Substitutions in a helical minibinder against a HAD family hydrolase

The target was a HAD family hydrolase from Actinomycetota, possibly a single domain of the full protein.

Target sequence: MRERWFGATGRRVPEIAVEGELDVEGALVLDDVSDATGLHVAHQHGTPVVVRASSPDDVKAALARPEVSTVLVPPERRDLLDLDLRELTYGTDRAAG

The site comprised three regions of the target: the N-terminal strands and loops from R2 to R12, a histidine-rich helix around H43 with the nearby P66 loop, and a helical stretch from R86 to Y90. The binder had 63 residues in two helices.

Starting sequence: SSEIRALIDGFIDTAEYALSYIELMLRRALRSGDKGEIRAAFNAAEDLFEKILDFYEYILEKA

Co-folded model of the target and the binder:
């Protein structure tokens, strides 16, 4: 399972976890990545950012953001833990130059 | 192939964004001396380097 740093806490977490099965205390928990300013501010402060997702496309969109530490999936979508993130995380939309 | 080129282009876009963000964080941290900002920037850099290595292995598998 690919991992990311949990903000500036010194802790490593998996990129995808089932909601309720990972301790995300202290994180900013979001339902999408539409607020780029909020993501930037949280990252600057070392605050872990966690995003909820329930589809492969939503997982991909969240993990395309370097500010995001992990994605939480609902227990009924535990199948999302089996996603091959190498194919879904890369090849997203270009960042503004 | 066109598939591999598209994968590389997408990865470059992602890496350029992350690298620019890391540079900004390091420059701010240098001015402030805030250990939390320093740690966050180096954490992001380590995550990016790990993804570069992972992507290299993925491309070799596809080739």

All structures and binding effects described here were computed, and none was measured. In each trial a script made substitutions in the running best, initially the starting design, for which no reliable binding pose was predicted. Substitutions always refer to the binder, and target residues are identified as such.

1. With R39E/Y58I, predicted binding suffered. These substitutions reversed a charge and removed an aromatic ring on the second helix. Neither the variant nor the starting design could be placed reliably on the target, so contacts offered no explanation.

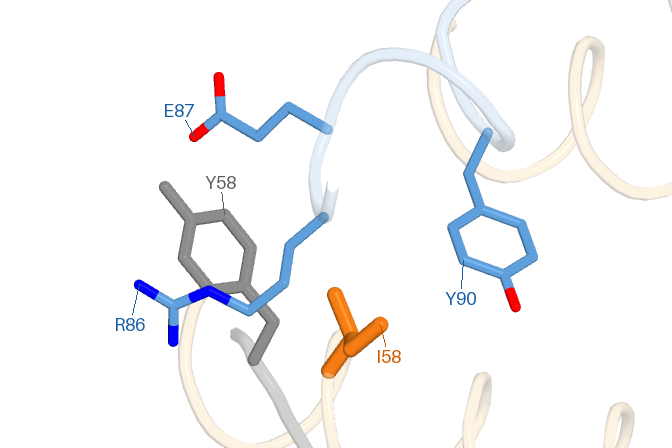
Y58I is shown with target R86, E87 and Y90, with the old side chain in gray, the new one in orange and target residues in blue. Throughout, dashed lines are the polar contacts of just the one model drawn; the description keeps to bonds found in a majority of the models.

2. F55M/K62A left a weaker predicted binder. The second helix exchanged a rigid ring for a flexible chain and lost a positive charge near its end. The pose remained uncertain, and the loss could not be assigned to either change.

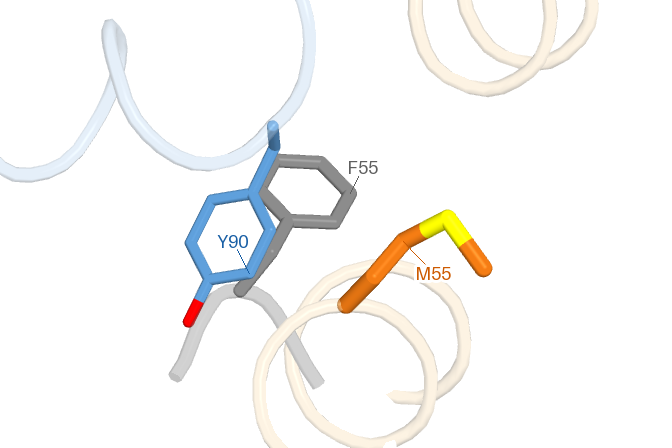
F55M is shown with target Y90.

3. Introducing Y21V/M25H/A40S lowered the computed affinity. Valine and histidine entered the first helix and serine the second. Each generally favors a helix less than the residue it replaced, a possible cost, although no dependable pose was available to suggest a cause.

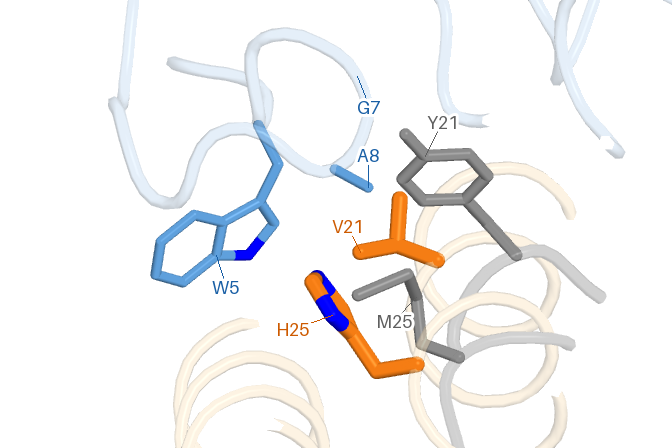
Y21V/M25H is shown with target W5, G7 and A8, with the old binder laid onto the new pose.

4. L24A/E46G/D47A was predicted to bind more loosely than the running best. It shortened a hydrophobic side chain on the first helix and removed adjacent carboxylates from the second. Glycine may have destabilized that helix, but the interface was again unresolved.

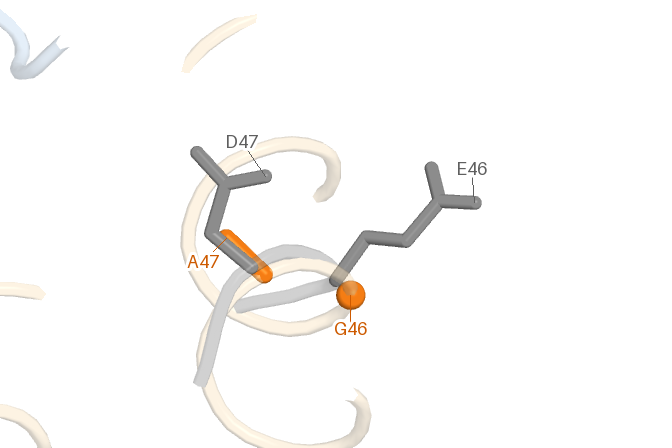
E46G/D47A is shown with the old binder laid onto the new pose and no target residue close enough to draw.

5. Introduced into the second helix, R39S/F55I compromised the modelled affinity. A long cation became a small polar residue and an aromatic ring became a branched chain, with no trustworthy contacts to account for the result.

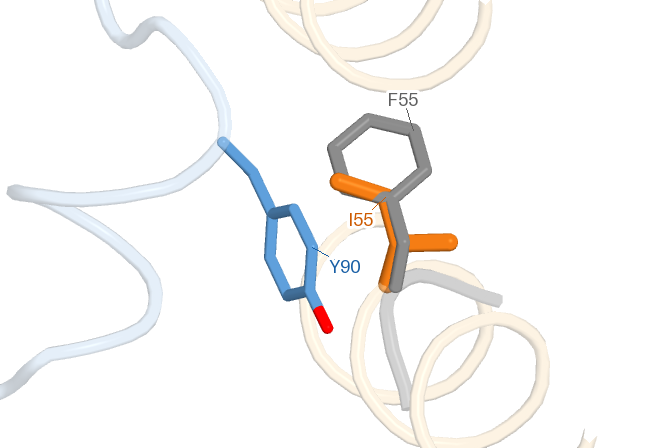
F55I is shown with target Y90.

6. The G36K/D47N change seemed to do little to predicted binding. Making the second helix more positive did not settle the pose, and the starting design remained the running best.

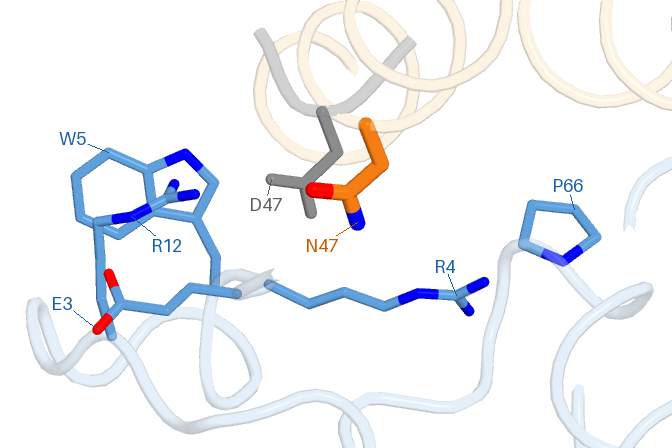
D47N is shown with target E3, R4, W5, R12 and P66.

7. With E46D/E50K, predicted binding improved greatly, and both substitutions were carried forward. A defined pose emerged in which D46, on the second helix, lay against target W5 and hydrogen-bonded to it. The shorter acid may have suited that spacing. K50 contacted target R12 despite their shared positive charge, and its contribution could not be separated from that of D46.

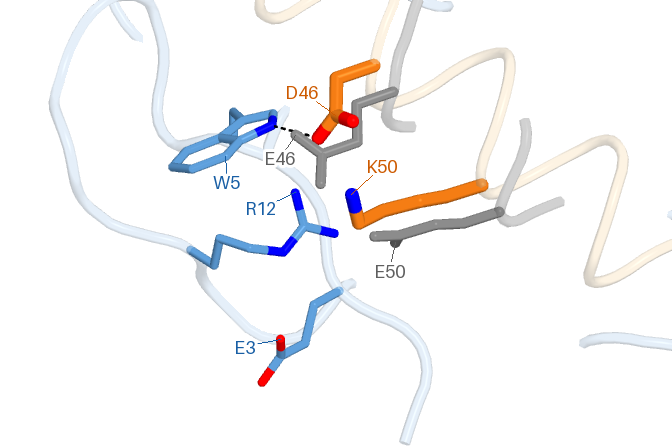
E46D/E50K is shown with target E3, W5 and R12.

8. A40E/D54A left a much weaker predicted binder with no reliable pose. On the second helix, D54 had formed a salt bridge with target R86 and a hydrogen bond to target Y90, neither possible for an alanine side chain. A40 had grazed target A8, H43, Q44 and G46, where glutamate may have lacked room.

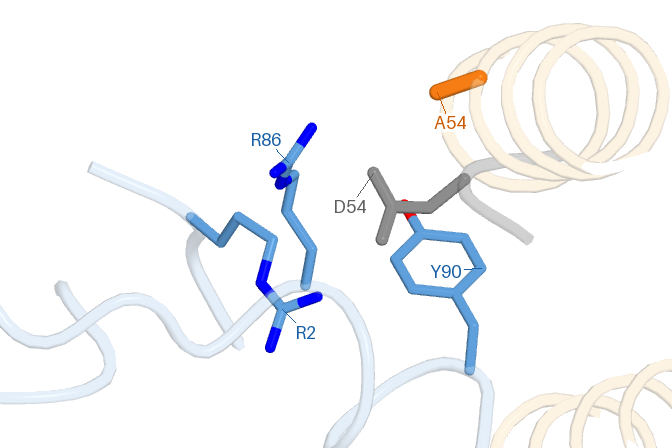
D54A is shown with target R2, R86 and Y90.

9. Introducing Y21D/M25Y/E37V sharply lowered the computed affinity and left the pose undefined. Y21 had rested on target H40, M25 had rested on target H43, and E37 had hydrogen-bonded to target H45. Altering them together probably disrupted the fit around the histidine-rich helix.

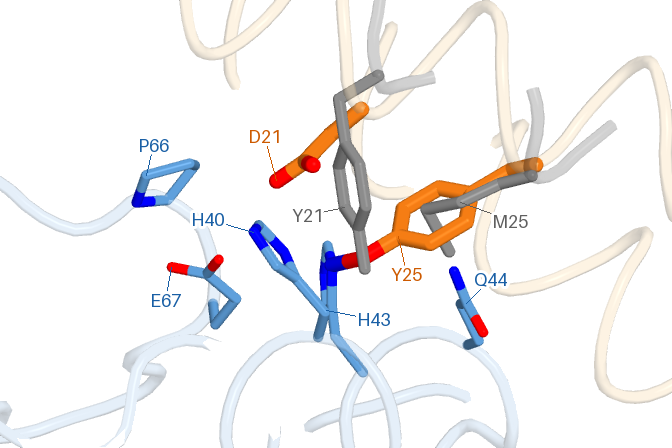
Y21D/M25Y is shown with target H40, H43, Q44, P66 and E67.

10. L24S/G36R was predicted to bind more tightly than the running best and replaced it. Whereas G36 had only brushed target A8, R36 lay against it and hydrogen-bonded to the backbone of target H45 and G46. Position 24 made no persistent contact before or after, so arginine's reach and donor groups were the likelier cause, though they were not tested alone.

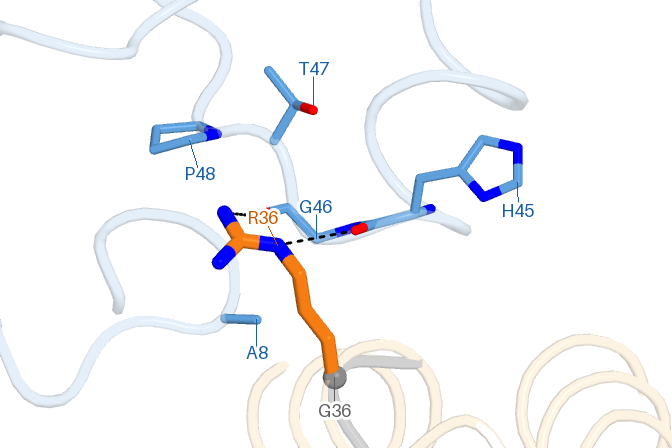
G36R is shown with target A8, H45, G46, T47 and P48.

11. Introduced together, Y21F/F55R severely compromised the modelled affinity. Y21 had nestled among target H40, H43, P66 and E67, hydrogen-bonding to H43, whereas F21, lacking the hydroxyl, only grazed target P66 in a shifted pose. Position 55 left target Y90 for target E87, and binder F11 also lost that tyrosine. Both the hydroxyl and the aromatic packing may have mattered.

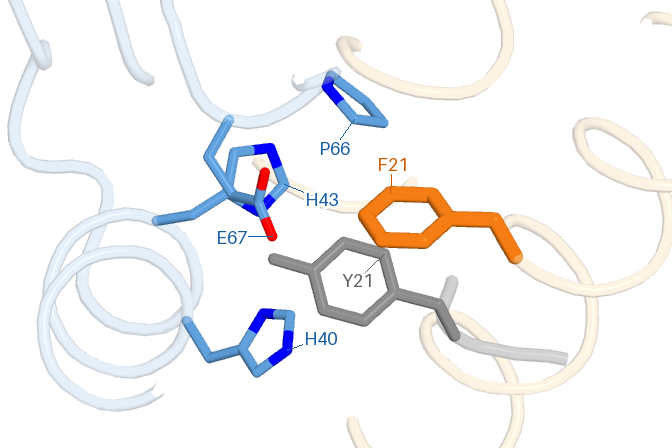
Y21F is shown with target H40, H43, P66 and E67.

12. The Y21D/A29H change seemed to hurt predicted binding badly. D21 hydrogen-bonded to target H40 and H43 but gave up the ring's packing and brought a negative charge near target E67. H29 lost alanine's slight contact with target Q44, and binder M25, R28 and E37 also lost interactions there. New contacts from binder Y17 apparently could not compensate.

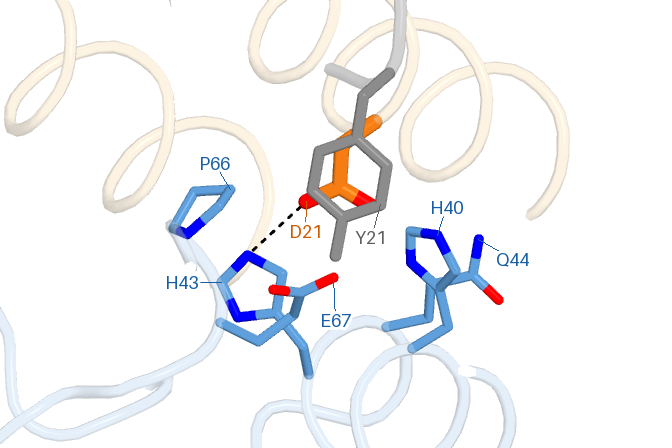
Y21D is shown with target H40, H43, Q44, P66 and E67.

13. With R36T/D54E/E61Y, predicted binding suffered. T36 lost arginine's hydrogen bonds to the target backbone. E54 kept a salt bridge with target R2 but no longer engaged target R86 or Y90, while binder positions 57 and 61 also lost their salt bridges to that R86. The placement of the acids therefore seemed important, beyond their charge.

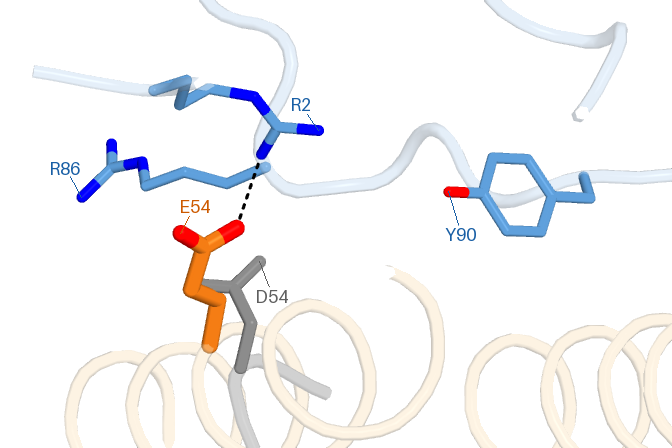
D54E is shown with target R2, R86 and Y90.

14. K51W/E57D left a far weaker predicted binder. K51 had contacted target Y90 through packing and a backbone hydrogen bond, whereas the bulkier W51 lay against target R2, T89 and Y90 in a shifted pose. Both binder D54 and the shortened acid at position 57 lost their salt bridges to target R86, which probably outweighed the new contacts.

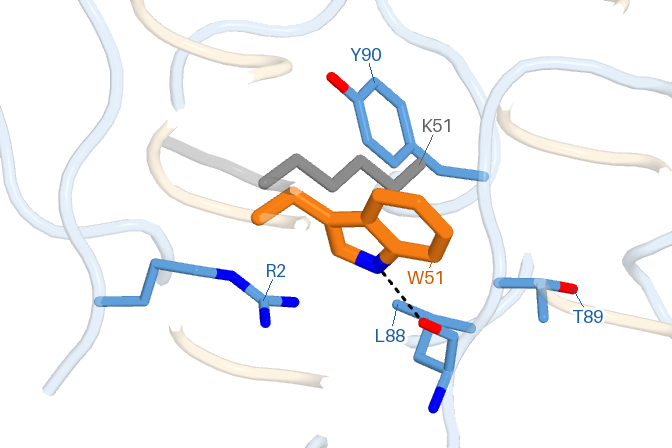
K51W is shown with target R2, L88, T89 and Y90.

15. Introducing M25Y/D46T greatly lowered the computed affinity, and no dependable pose remained. M25 had fitted against target H43 and Q44, where a rigid ring may have been too large. D46 had bonded to target W5 and, in this running best, formed a salt bridge with target R12 that neutral threonine could not reproduce.

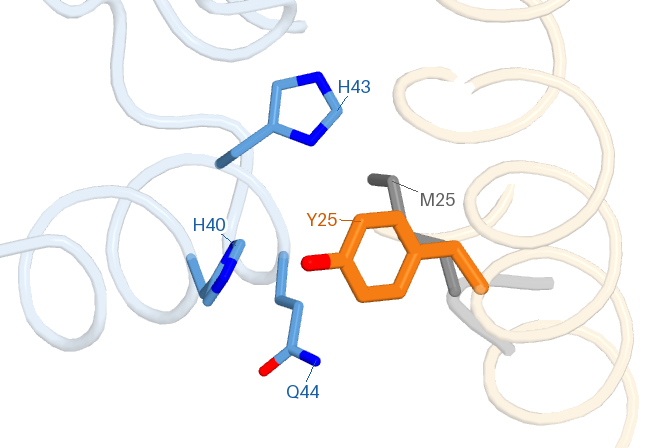
M25Y is shown with target H40, H43 and Q44.

16. R36S/E37Y was predicted to bind far more loosely than the running best. R36 had hydrogen-bonded to the backbone of target H45 and G46, and E37 to target H45. Both replacements instead met target Q44 as the pose shifted, suggesting that the original pair helped hold the binder in register.

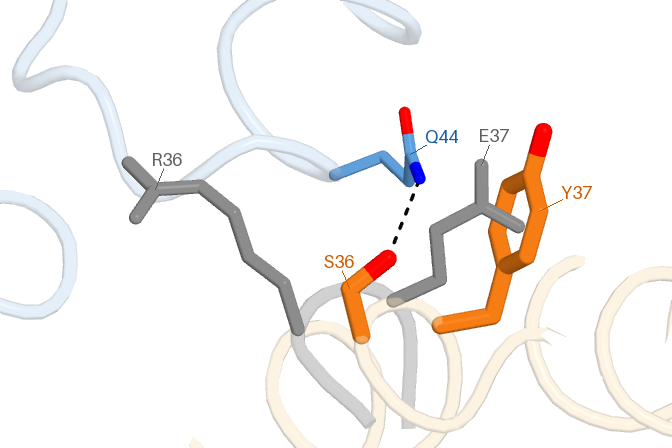
R36S/E37Y is shown with target Q44, with the old binder laid onto the new pose.

17. Introduced together, E37R/Y58F roughly conserved the modelled affinity, and the running best was unchanged. Despite the charge reversal, R37 still hydrogen-bonded to target H45. F58 lost the hydrogen bond to target E87 but stayed against target R86, E87 and Y90. Hydrogen bonding thus appeared more important than charge at position 37, and the ring more important than the hydroxyl at position 58.

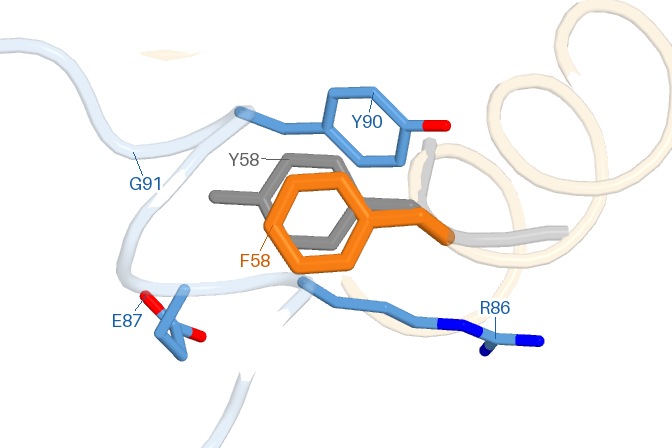
Y58F is shown with target R86, E87, Y90 and G91.

18. The E37L/K50W change seemed to hurt predicted binding severely. Nonpolar L37 still touched target Q44 but lost the hydrogen bond to target H45, and binder R36 lost its bond to that residue's backbone. W50 only skimmed target R12, against which lysine had rested. Any relief of charge repulsion was apparently outweighed.

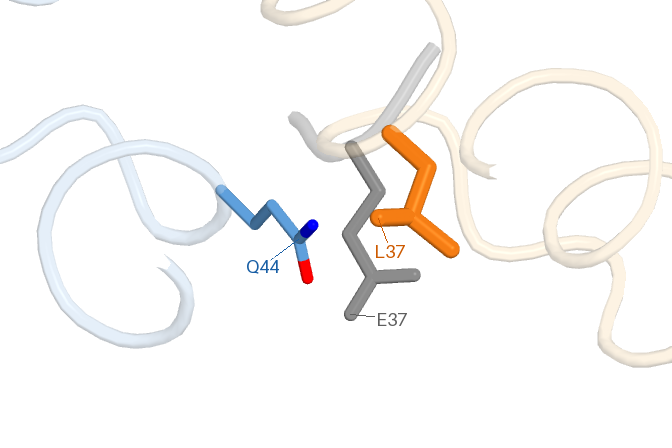
E37L is shown with target Q44, with the old binder laid onto the new pose.

19. With A18E/A44T/K50Y, predicted binding improved, and all three substitutions were kept. E18 reached target P66, where alanine had made no lasting contact, and T44 turned a glancing contact with target H43 into a hydrogen bond. Y50 retained packing against target R12 without lysine's like charge. Binder Y21 moved its hydrogen bonding from target H43 to H40 and E67, while binder D46 lost its salt bridge. Each substitution plausibly helped, but none was isolated.

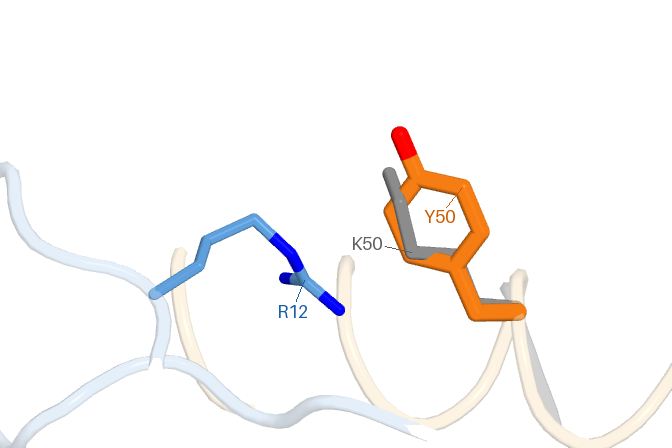
K50Y is shown with target R12.

The best design overall carried A18E/L24S/G36R/A44T/E46D/E50Y. It had a confidently modelled interface and was predicted to bind far better than the starting design.

Final sequence: SSEIRALIDGFIDTAEYELSYIESMLRRALRSGDKREIRAAFNTADDLFYKILDFYEYILEKA

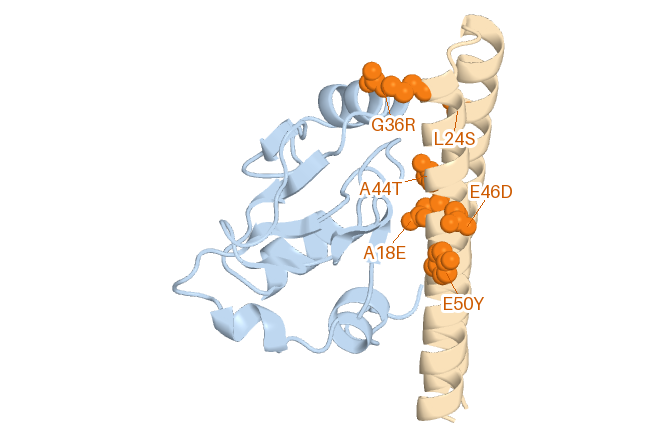
The final complex is shown with the target in pale blue, the binder in pale orange and the side chains that differ from the start as orange spheres.

Because substitutions always came in groups, preferences at single positions remained inferences. Around the target's histidine-rich helix and P66 loop, the predictions favored tyrosine at binder position 21, flexible methionine at 25, arginine at 36 to reach the backbone, and a long hydrogen-bonding residue, glutamate or arginine, at 37. Binder E18 and T44 extended this surface. Along the N-terminal strands, they favored aspartate at 46 against target W5, with binder D47 and an uncharged Y50 meeting target R12. Near target R86 and Y90, they favored aspartate at 54, glutamates at 57 and 61, and aromatic rings at 55 and 58.

The predictions argued against sets of substitutions that removed the ring or hydroxyl of Y21, shortened R36, made position 37 hydrophobic, introduced bulkier residues at 25, 40 or 51, or removed or resized the acids facing target R86.